Mutating an antibody Fv against a Nudix hydrolase

The target is a Nudix hydrolase domain-containing protein from Actinomycetes, and the sequence used here may cover just one domain of it. The site spans strands, loops and a helix, with charged side chains lying among prolines and other nonpolar residues.

Target sequence: MPTPEFILALRDMIGVHPLWLPGVKAVVTDDGGRLLLVRRADNGRWTVPAGIVEPGEEPAMTAVREVQEETGVIVRVSHLAGVGTTAPVVYPNGDHAQYLDVVMACEYVSGEARVNDDENLEVRWFESDALPELPPLHRRAIEWALDPHARAHFVPEPAGDDH

Starting Fv: VH: QVQLQESGPGLVKPSETLSLTCAVSGYTFNSDDDWGWIRQPPGKGLEWIGSIYYDGEAKYNPSLKSRVTISVDTSKNQFSLKLSSVTAADTAVYYCAGDFAFEPPEYNWGQGTLVTVSS VL: QSVLTQPPSVSAAPGQKVTISCSGSSSFSDKYQISWYQQLPGTAPKRLIYDNDRRPSGIPDRFSGSKSGTSATLGITGLQTGDEADYYCGTSSSSGVRVFGGGTKLEIK

Folding the sequences together gives this model.
């Protein structure tokens, strides 16, 4: 996904100063329980479709838009799977960011999965018991979305916070 | 730019623990980066030892898994290797490397450090 | 457990072309992506190809990669004396276990 115009405008004003941004991950399943994954051109890793919530957009709208833009697949959002945050990131150009991580569980509606943008090398359906290597927050997103109770997850307390 | 540098003893006695640290400069760890150790015995090929994400989840070469621990210290921007019960067969150049989440992906290697296992 | 097999050596004259093969076992699926690494004498390896056929920025287009089934190939055209090195294929399984081939020495004669 190319850098949104509103981000470019912010960078023109603040340079590399840390940005706190709303991110969405879309966990897409079909009727057979397969998951739709994309392999990113920038790092070669398998991930769920993801993107930044743009001004005026609800997170569910972001999920549907990003899946369509990246894969050509049309989905509907079934539920909020959870909310967390990412670790801070510093990009090679010096930009600092950190993301609110909103995870949407989505169901396939139509379309043939394909590479539909310049930012992905491959798009593929995977059986849930044969997933490729995934980064930690993408593994978390899938675990949250596949919860059979369809409850929204959150991160309750830091691990070292004992009574 | 991003640089990785190995440090640690160049000589280890048999049966002891080989311990190395990789310092990363010009880059701060993030959740999707994968940090690894590879070794190369003199005149031989490359052998992957293992790798770790910043959250501490590690993966190991099955042939070494019982003797290897990789850890990360995000506050120091470092990750480490411990290989226990070494023998002469563990003599090798040890490389640390990172696979960064940027396009195109770059697998940056340290320059390597020779560790000799000898009494 | 995947095994990647490479020829131990290949040779060619300056200006010629060469290919280096990398073959997986029958348990090696076409889901796995192949990388290629160049190791010049006395240096750390450098990635030439990722995702079977992609070149990182700064790698000349005379280096190419391809993959068909369980077999992969590194192609080098316009050979230069500075290309004399060891070449390794490598893969990462869906579980994140990495495997390197045994390496191929390219001699420029």
């Amino acid at each position: 996904m190319p850098t949104p115009e509103f981000i470019l405008a912010l960078r023109d004003m603040i340079g590399v100063h840390p940005l706190w941004l709303p991110g969405v991950k879309a966990v897409v399943t079909d009727d057979g329980g397969r998951l739709l994954l994309v392999r990113r051109a920038d790092n070669g890793r398998w991930t769920v479709p993801a993107g930044i919530v743009e001004p005026g957009e609800e997170p569910a709208m972001t999920a549907v838009r990003e899946v369509q833009e990246e894969t050509g697949v049309i989905v509907r959002v079934s539920h909020l799977a959870g909310v967390g945050t990412t670790a801070p990131v510093v990009y090679p150009n010096g930009d600092h960011a950190q993301y609110l991580d909103v995870v949407m569980a989505c169901e396939y509606v139509s379309g043939e999965a394909r590479v539909n943008d310049d930012e992905n090398l491959e798009v593929r359906w995977f059986e849930s018991d044969a997933l490729p290597e995934l980064p930690p927050l993408h593994r978390r997103a899938i675990e949250w979305a596949l919860d059979p109770h369809a409850r929204a997850h959150f991160v309750p307390e830091p691990a070292g916070d004992d009574h | 730019q991003v640089q990785l540098q190995e440090s640690g003893p160049g000589l280890v006695k048999p049966s002891e623990t080989l311990s190395l640290t990789c310092a990363v400069s010009g880059y701060t760890f993030n959740s999707d980066d994968d940090w690894g150790w590879i070794r190369q015995p003199p005149g031989k090929g490359l052998e992957w030892i293992g790798s770790i994400y910043y959250d501490g989840e590690a993966k190991y070469n099955p042939s070494l898994k019982s003797r290897v621990t990789i850890s990360v210290d995000t506050s120091k921007n470092q990750f480490s290797l411990k290989l226990s019960s070494v023998t002469a067969a563990d003599t090798a150049v040890y490389y640390c490397a990172g696979d960064f989440a940027f396009e195109p992906p770059e697998y940056n290697w340290g320059q390597g450090t020779l560790v000799t296992v000898s009494s | 457990q995947s095994v990647l097999t490479q020829p131990p050596s290949v040779s060619a004259a300056p200006g010629q072309k060469v290919t280096i093969s990398c073959s997986g076992s029958s348990s090696f699926s076409d889901k796995y992506q192949i990388s290629w690494y160049q190791q010049l004498p006395g240096t750390a390896p450098k990635r030439l190809i990722y995702d079977n056929d992609r070149r990182p920025s700064g790698i000349p287009d005379r280096f190419s990669g391809s993959k068909s089934g369980t077999s992969a190939t590194l192609g080098i055209t316009g050979l230069q004396t500075g290309d004399e090195a060891d070449y390794y294929c490598g893969t990462s399984s869906s579980s994140g276990v990495r495997v390197f081939g045994g390496g191929t020495k390219l001699e420029i004669k």

All structures and outcomes described here are computed predictions, with no affinity measured. Numbering runs sequentially along each chain. Antibody residues carry the prefix VH or VL, and the others belong to the target.

At the start, VH Tyr53 lies against target Glu133, Pro135 and Pro136, while VH Phe102 meets Tyr91. The backbones of VH Asp32 and VH Asp99 hydrogen-bond to Arg45, and salt bridges reach Arg39, Glu133 and Arg139. Each mutant is built on the baseline, the best design so far, and compared with it.

1. VH Asn30 to Arg and VH Asp99 to Thr leave predicted binding essentially unchanged. The arginine keeps the contact with target Val89 and adds a salt bridge to Asp42, while the threonine still hydrogen-bonds to Arg45. As the Fv shifts, VH Thr28 reaches Val90 but VH Ser31 leaves Leu137, so gains and losses may cancel. The starting design remains the baseline.

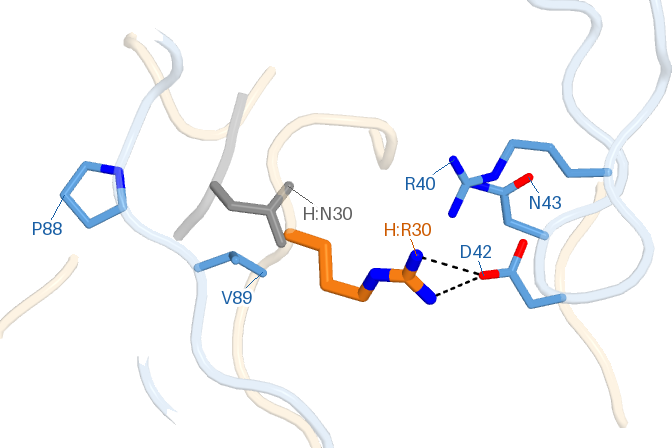
VH Asn30 to Arg, with the old side chain gray, the new one orange, and target residues including Asp42 and Val89 blue. Here and below, any dashes link polar atoms that lie close in one sampled model; the text follows the consensus of the predictions, so the two can differ.

2. With VH Tyr27 to Phe, VH Ser31 to Asn, VH Asp32 to Asn and VH Pro105 to Ile, the modelled interaction gets weaker. In the baseline, VH Ser31 touches Leu137 and VH Asp32 meets Arg45 and Pro135, while the other two make little or no contact. That casts suspicion on the new asparagines, but the mutant cannot be placed reliably enough to check.

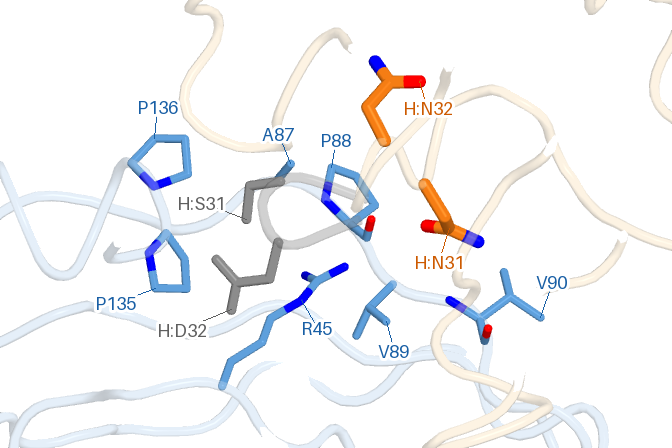
VH Asp32 to Asn and VH Ser31 to Asn, overlaid on the baseline pose near target Arg45, Val89 and Pro135.

3. VH Tyr53 to Ser, VH Asp55 to Ser, VH Glu103 to Gly and VL Arg54 to Ser together reduce predicted binding. VH Tyr53 normally hydrogen-bonds to Glu133 and covers Pro135 and Pro136, with VH Asp55 also against Pro136. The other two are peripheral. Proline rings pack well on aromatic faces, so losing the tyrosine is a plausible cause, although the new pose is uncertain.

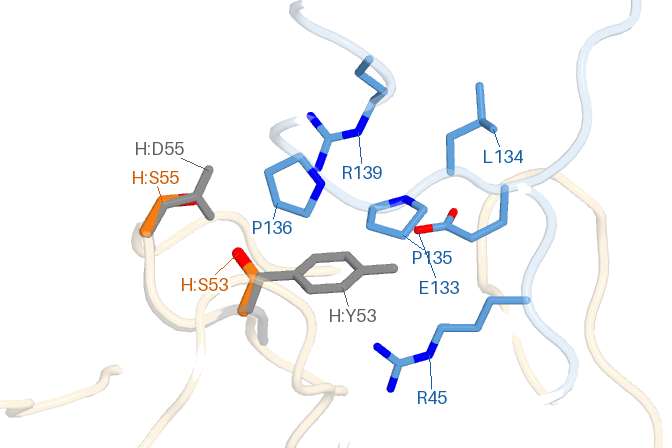
VH Tyr53 to Ser and VH Asp55 to Ser, overlaid on the baseline pose beside target Glu133, Pro135 and Pro136.

4. Pairing VH Tyr53 to Gly with VH Phe102 to Leu weakens the modelled interaction. Glycine has no side chain to lay over the target's prolines, and leucine lacks the ring that meets Tyr91. No dependable structure emerges, and the two effects cannot be separated.

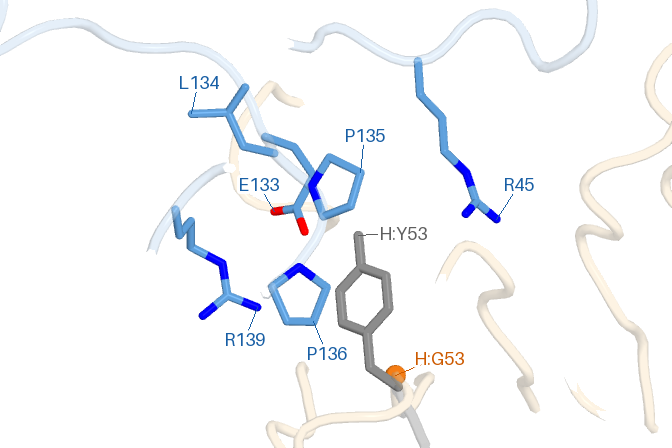
VH Tyr53 to Gly, overlaid on the baseline pose beside target Glu133, Pro135 and Pro136.

5. VH Asp32 to Ala, on its own, reduces predicted binding. The aspartate rests against Pro135 and bonds to Arg45 through its backbone. Alanine has the same backbone, yet the mutant's placement becomes uncertain. The side chain therefore seems to matter, perhaps by shaping its loop or by complementing the nearby arginine's charge.

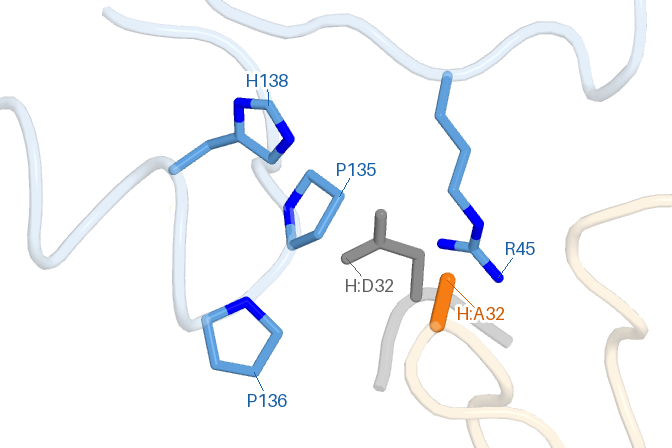
VH Asp32 to Ala, with target Arg45, Pro135, Pro136 and His138.

6. When VH Phe102 to Ala is the only mutation, the modelled interaction gets weaker. A methyl group is unlikely to replace the packing of a phenyl ring against Tyr91, though there is no trustworthy pose to confirm this. The baseline is still the starting design.

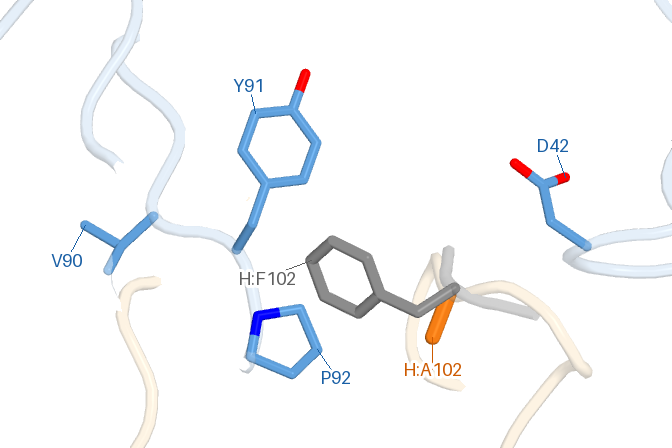
VH Phe102 to Ala, overlaid on the baseline pose near target Tyr91 and Pro92.

7. VH Glu57 to Trp, VH Asp99 to Ser, VH Ala101 to Trp and VL Asp51 to Asn greatly improve predicted binding. Where the alanine touches only Asn43, VH Trp101 spreads across Arg40, Asn43, Arg45, Thr47 and Pro135, and its backbone bonds to Asn43. VH Trp57 gives up a salt bridge to Arg139 but lies against both that residue and Glu133. Broad, electron-rich indole rings suit arginines, which may explain much of the gain, although no mutation is tested alone. VH Ser99 hydrogen-bonds to Arg45, and VL Asn51 trades a salt bridge with Arg39 for bonds to the backbone of Ala41 and Asp42. The pose shifts, bringing VH Phe102 onto Val89 and VL Arg98 to Glu133, while VH Asp32 loses its bond to Arg45. All four mutations enter the baseline.

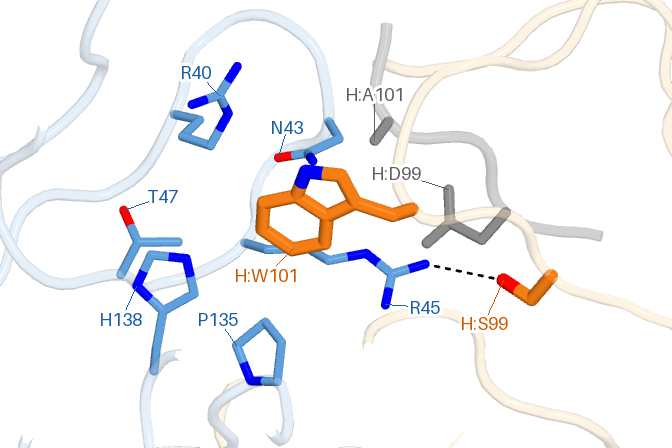
VH Ala101 to Trp and VH Asp99 to Ser, with target Arg40, Asn43, Arg45, Thr47 and Pro135.

8. The modelled interaction gets much weaker with VH Ser31 to Tyr, VH Asp32 to Leu, VH Lys59 to Tyr and VH Ser99 to Asp. Leucine cannot reproduce the hydrogen bond that VH Asp32 now makes to the backbone of Leu137, and tyrosine cannot keep the salt bridge from VH Lys59 to Glu133. Added bulk at VH position 31 might also crowd Leu137. Without a reliable pose, these remain inferences.

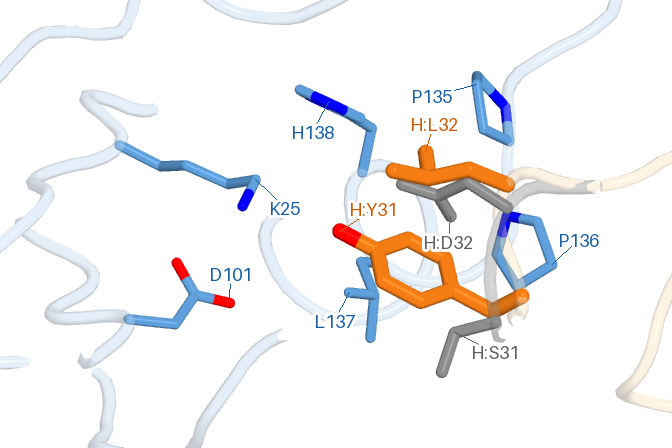
VH Ser31 to Tyr and VH Asp32 to Leu, overlaid on the baseline pose near target Pro135, Pro136 and Leu137.

9. VH Asp34 to Ser, VH Trp57 to Glu, VH Phe102 to Asn and VL Ser94 to Gly sharply reduce predicted binding. VH Glu57 regains its salt bridge to Arg139, but the one between VH Asp34 and Arg45 disappears. VH Asn102 no longer covers Val89 and Tyr91, VL Gly94 loses a backbone bond to Glu133, and VH Asp32 moves off Leu137. The restored charge pair apparently cannot offset such widespread losses.

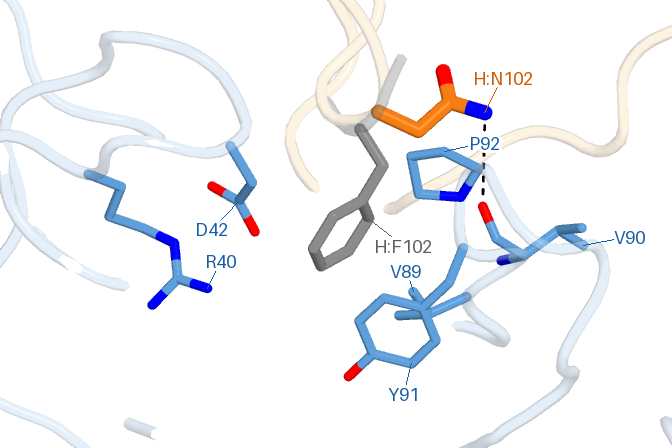
VH Phe102 to Asn, with target Val89, Tyr91 and Pro92.

10. Combining VH Asn30 to Leu with VH Tyr53 to Ile makes the modelled interaction far weaker. The Fv adopts a different pose, in which the leucine touches Val89 and the asparagine's bond to the Pro88 backbone is gone. The isoleucine keeps Pro136 but loses Glu133 and Pro135, suggesting that hydrophobicity alone does not replace tyrosine's flat ring and hydroxyl.

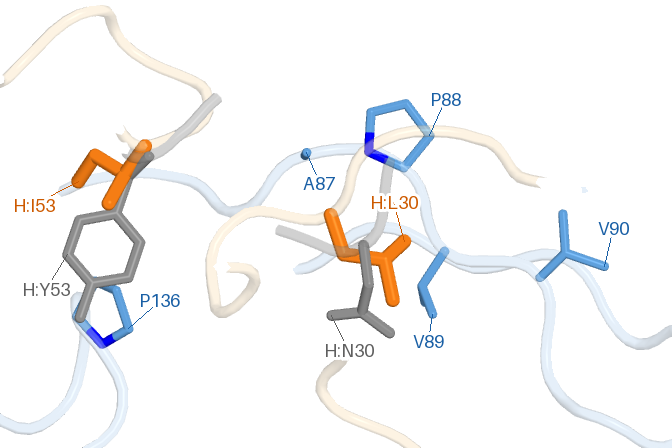
VH Tyr53 to Ile and VH Asn30 to Leu near target Pro88, Val89 and Pro136, with the baseline overlaid on the new pose.

11. After VH Phe102 to Leu and VL Ser95 to Lys, predicted binding is about the same. The packing against Val89 and Tyr91 is lost, while the lysine gains a hydrogen bond to the backbone of Leu131. Either that bond compensates or this baseline tolerates leucine. Neither mutation is kept.

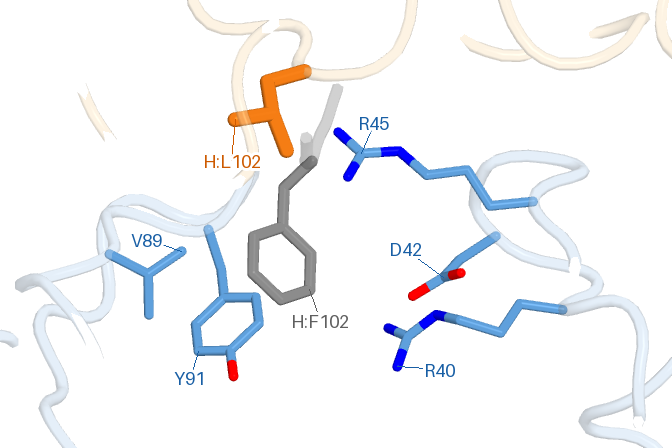
VH Phe102 to Leu, with target Val89 and Tyr91.

12. VH Tyr53 to Leu and VH Tyr54 to Val cause a large drop in predicted binding. Both tyrosines lie against Pro136 in the baseline, and the first also engages Glu133 and Pro135. The mutant has no well-defined placement, but aliphatic side chains probably match this surface less well and cannot donate a hydrogen bond to the glutamate.

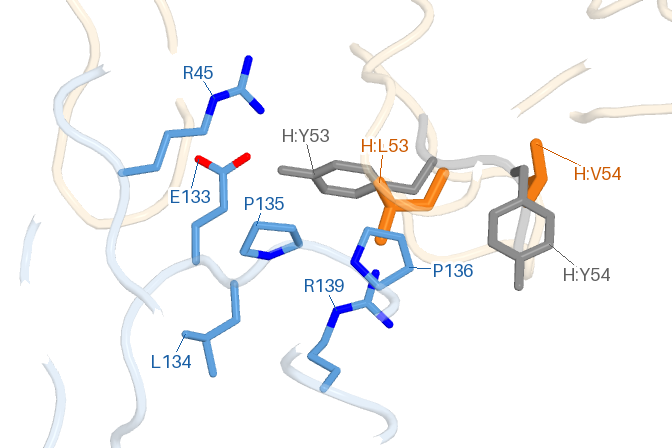
VH Tyr53 to Leu and VH Tyr54 to Val, overlaid on the baseline pose beside target Glu133, Pro135 and Pro136.

13. With VH Asp55 to Tyr and VH Glu103 to Trp, the modelled interaction gets much weaker. The aspartate's contact with Pro136 and salt bridge to Arg139 are lost. VH Tyr55 only grazes Thr85 and Pro158, and VH Trp103 only brushes Asn43 and Arg45. The shifted Fv gains contacts at Ala87 and Val90, but VH Tyr53 lets go of Glu133. Large rings seem to offer little without a surface to settle on.

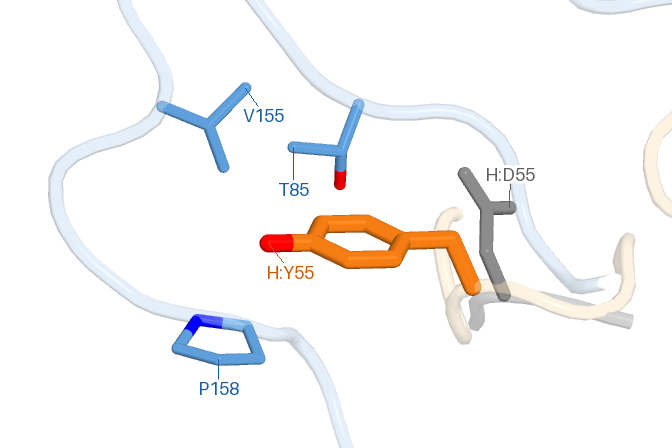
VH Asp55 to Tyr near target Thr85, Val155 and Pro158, with the baseline overlaid on the new pose.

14. With VH Thr28 to Ile and VL Gln33 to Leu, the modelled interaction gets stronger. The leucine gives up glutamine's hydrogen bond to Arg39, keeps Leu121 and adds packing against Asn43. A nonpolar neighbour may suit Leu121 better. However, VH position 28 makes no lasting contact in either form, and VH Lys59 and VH Trp101 lose some interactions, so the contacts explain the gain only partly. Both mutations join the baseline.

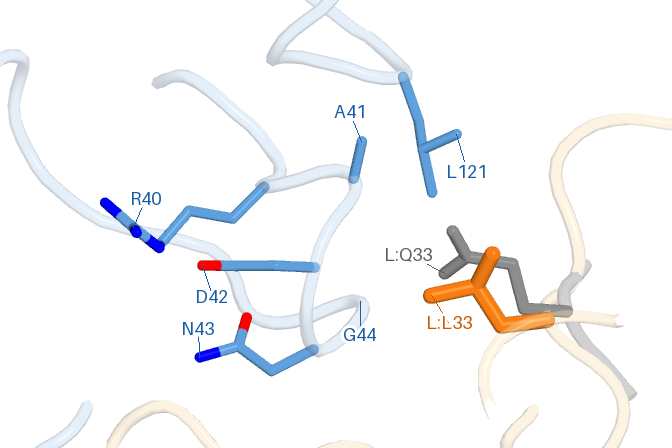
VL Gln33 to Leu near target Asn43 and Leu121, with the earlier Fv overlaid on the new pose.

15. The single mutation VH Asn30 to Lys improves predicted binding. The asparagine rests against Ala87, whereas the lysine hardly reaches it, so local contacts do not account for the result. The effect may be indirect, since VH Trp101 gains packing against Arg40 and Asn43. The lysine is carried forward.

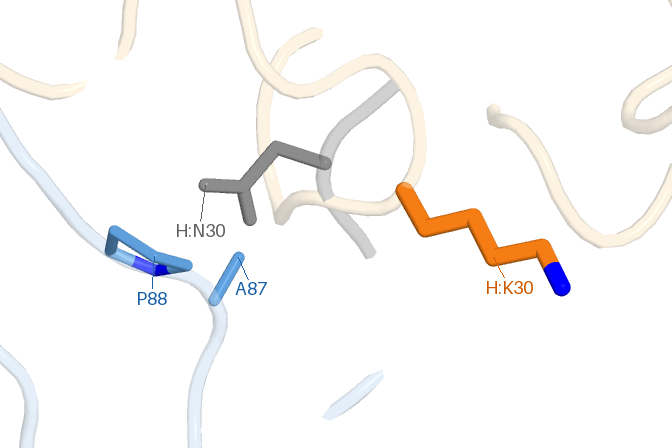
VH Asn30 to Lys, with target Ala87 and Pro88.

16. VH Phe102 to Trp together with VH Glu103 to Asn reduces predicted binding. The larger ring leaves Val89 and Tyr91 and merely skims Asp42, while the asparagine loses the glutamate's faint contact with Pro92. VH Ser99 also loses its hydrogen bond to Arg45. Tryptophan may fit poorly where phenylalanine sits, disturbing the loop.

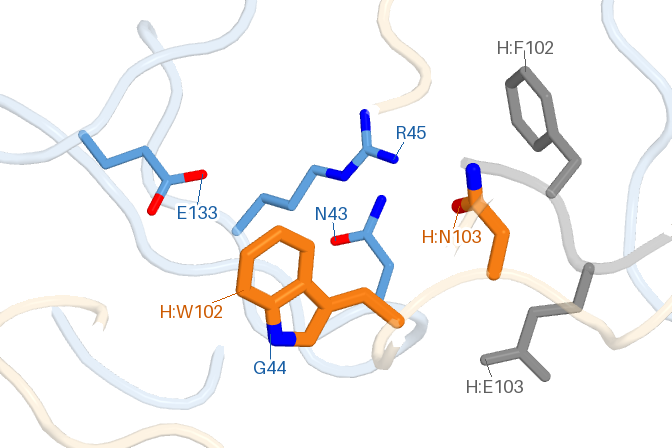
VH Phe102 to Trp and VH Glu103 to Asn near target Asn43, Gly44 and Arg45, with the baseline overlaid on the new pose.

17. VH Tyr53 to Ser, VH Phe102 to Leu, VL Leu33 to Thr and VL Arg98 to Ser make the modelled interaction far weaker. Removing VL Arg98 could ease repulsion from target Arg45, but the other mutations alter side chains that cover Glu133 and the neighbouring prolines, Val89 and Tyr91, and Asn43 and Leu121. Lost packing probably dominates, though the mutant's pose is unresolved. The baseline stands.

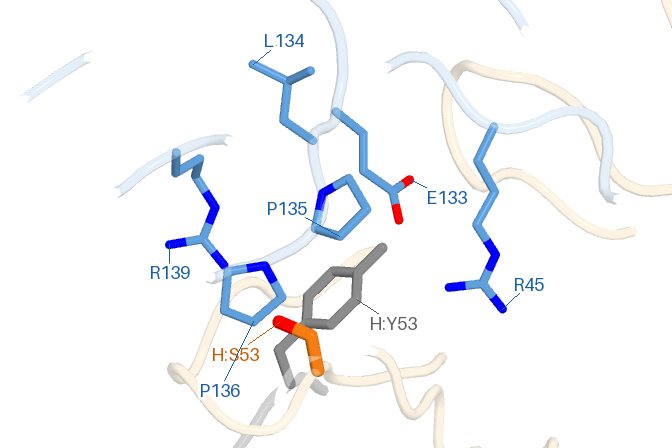
VH Tyr53 to Ser, overlaid on the baseline pose beside target Glu133, Pro135 and Pro136.

The best design overall is mutant 15: VH: QVQLQESGPGLVKPSETLSLTCAVSGYIFKSDDDWGWIRQPPGKGLEWIGSIYYDGWAKYNPSLKSRVTISVDTSKNQFSLKLSSVTAADTAVYYCAGSFWFEPPEYNWGQGTLVTVSS VL: QSVLTQPPSVSAAPGQKVTISCSGSSSFSDKYLISWYQQLPGTAPKRLIYNNDRRPSGIPDRFSGSKSGTSATLGITGLQTGDEADYYCGTSSSSGVRVFGGGTKLEIK

It carries VH Thr28 to Ile, VH Asn30 to Lys, VH Glu57 to Trp, VH Asp99 to Ser, VH Ala101 to Trp, VL Gln33 to Leu and VL Asp51 to Asn. Its interface is modelled with confidence, and its predicted binding is greatly improved over the start.

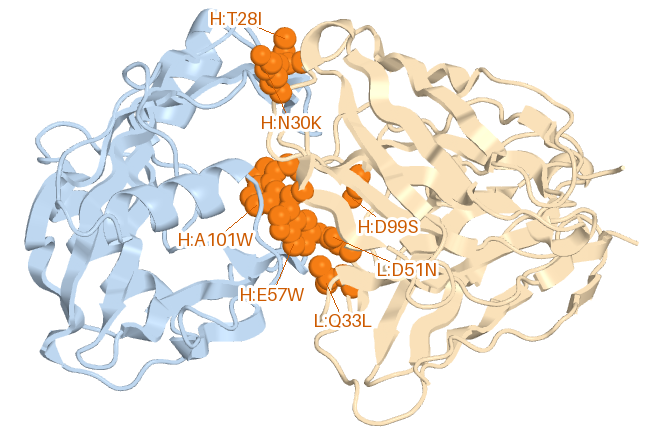
The whole final complex, with the target pale blue, the Fv pale orange and side chains that differ from the start as orange spheres.

Against this target, the predictions favor aromatic side chains matched to particular surfaces. VH Tyr53 covers Pro135 and Pro136 while bonding to Glu133, and every mutant that replaces it fares worse, though always alongside other mutations. Tryptophans at VH positions 101 and 57, introduced together, lie against Arg40 and Arg45 and against Arg139, respectively. VH Phe102 suits Val89 and Tyr91, with leucine tolerated in one combination.

Around these rings, the favored design keeps short polar residues: VH Asp32 at the Leu137 backbone, VH Asp34 and VH Ser99 at Arg45, VH Asp55 at Arg139 and VL Asn51 at the Asp42 backbone. It also has nonpolar VL Leu33 beside Leu121 and, for less clear reasons, lysine at VH position 30. The predictions argue against replacing VH Asp32, swapping VH Tyr53 for a small or aliphatic residue, cutting VH Phe102 down to alanine, and adding bulk where a smaller side chain already fits, as at VH positions 55 and 102.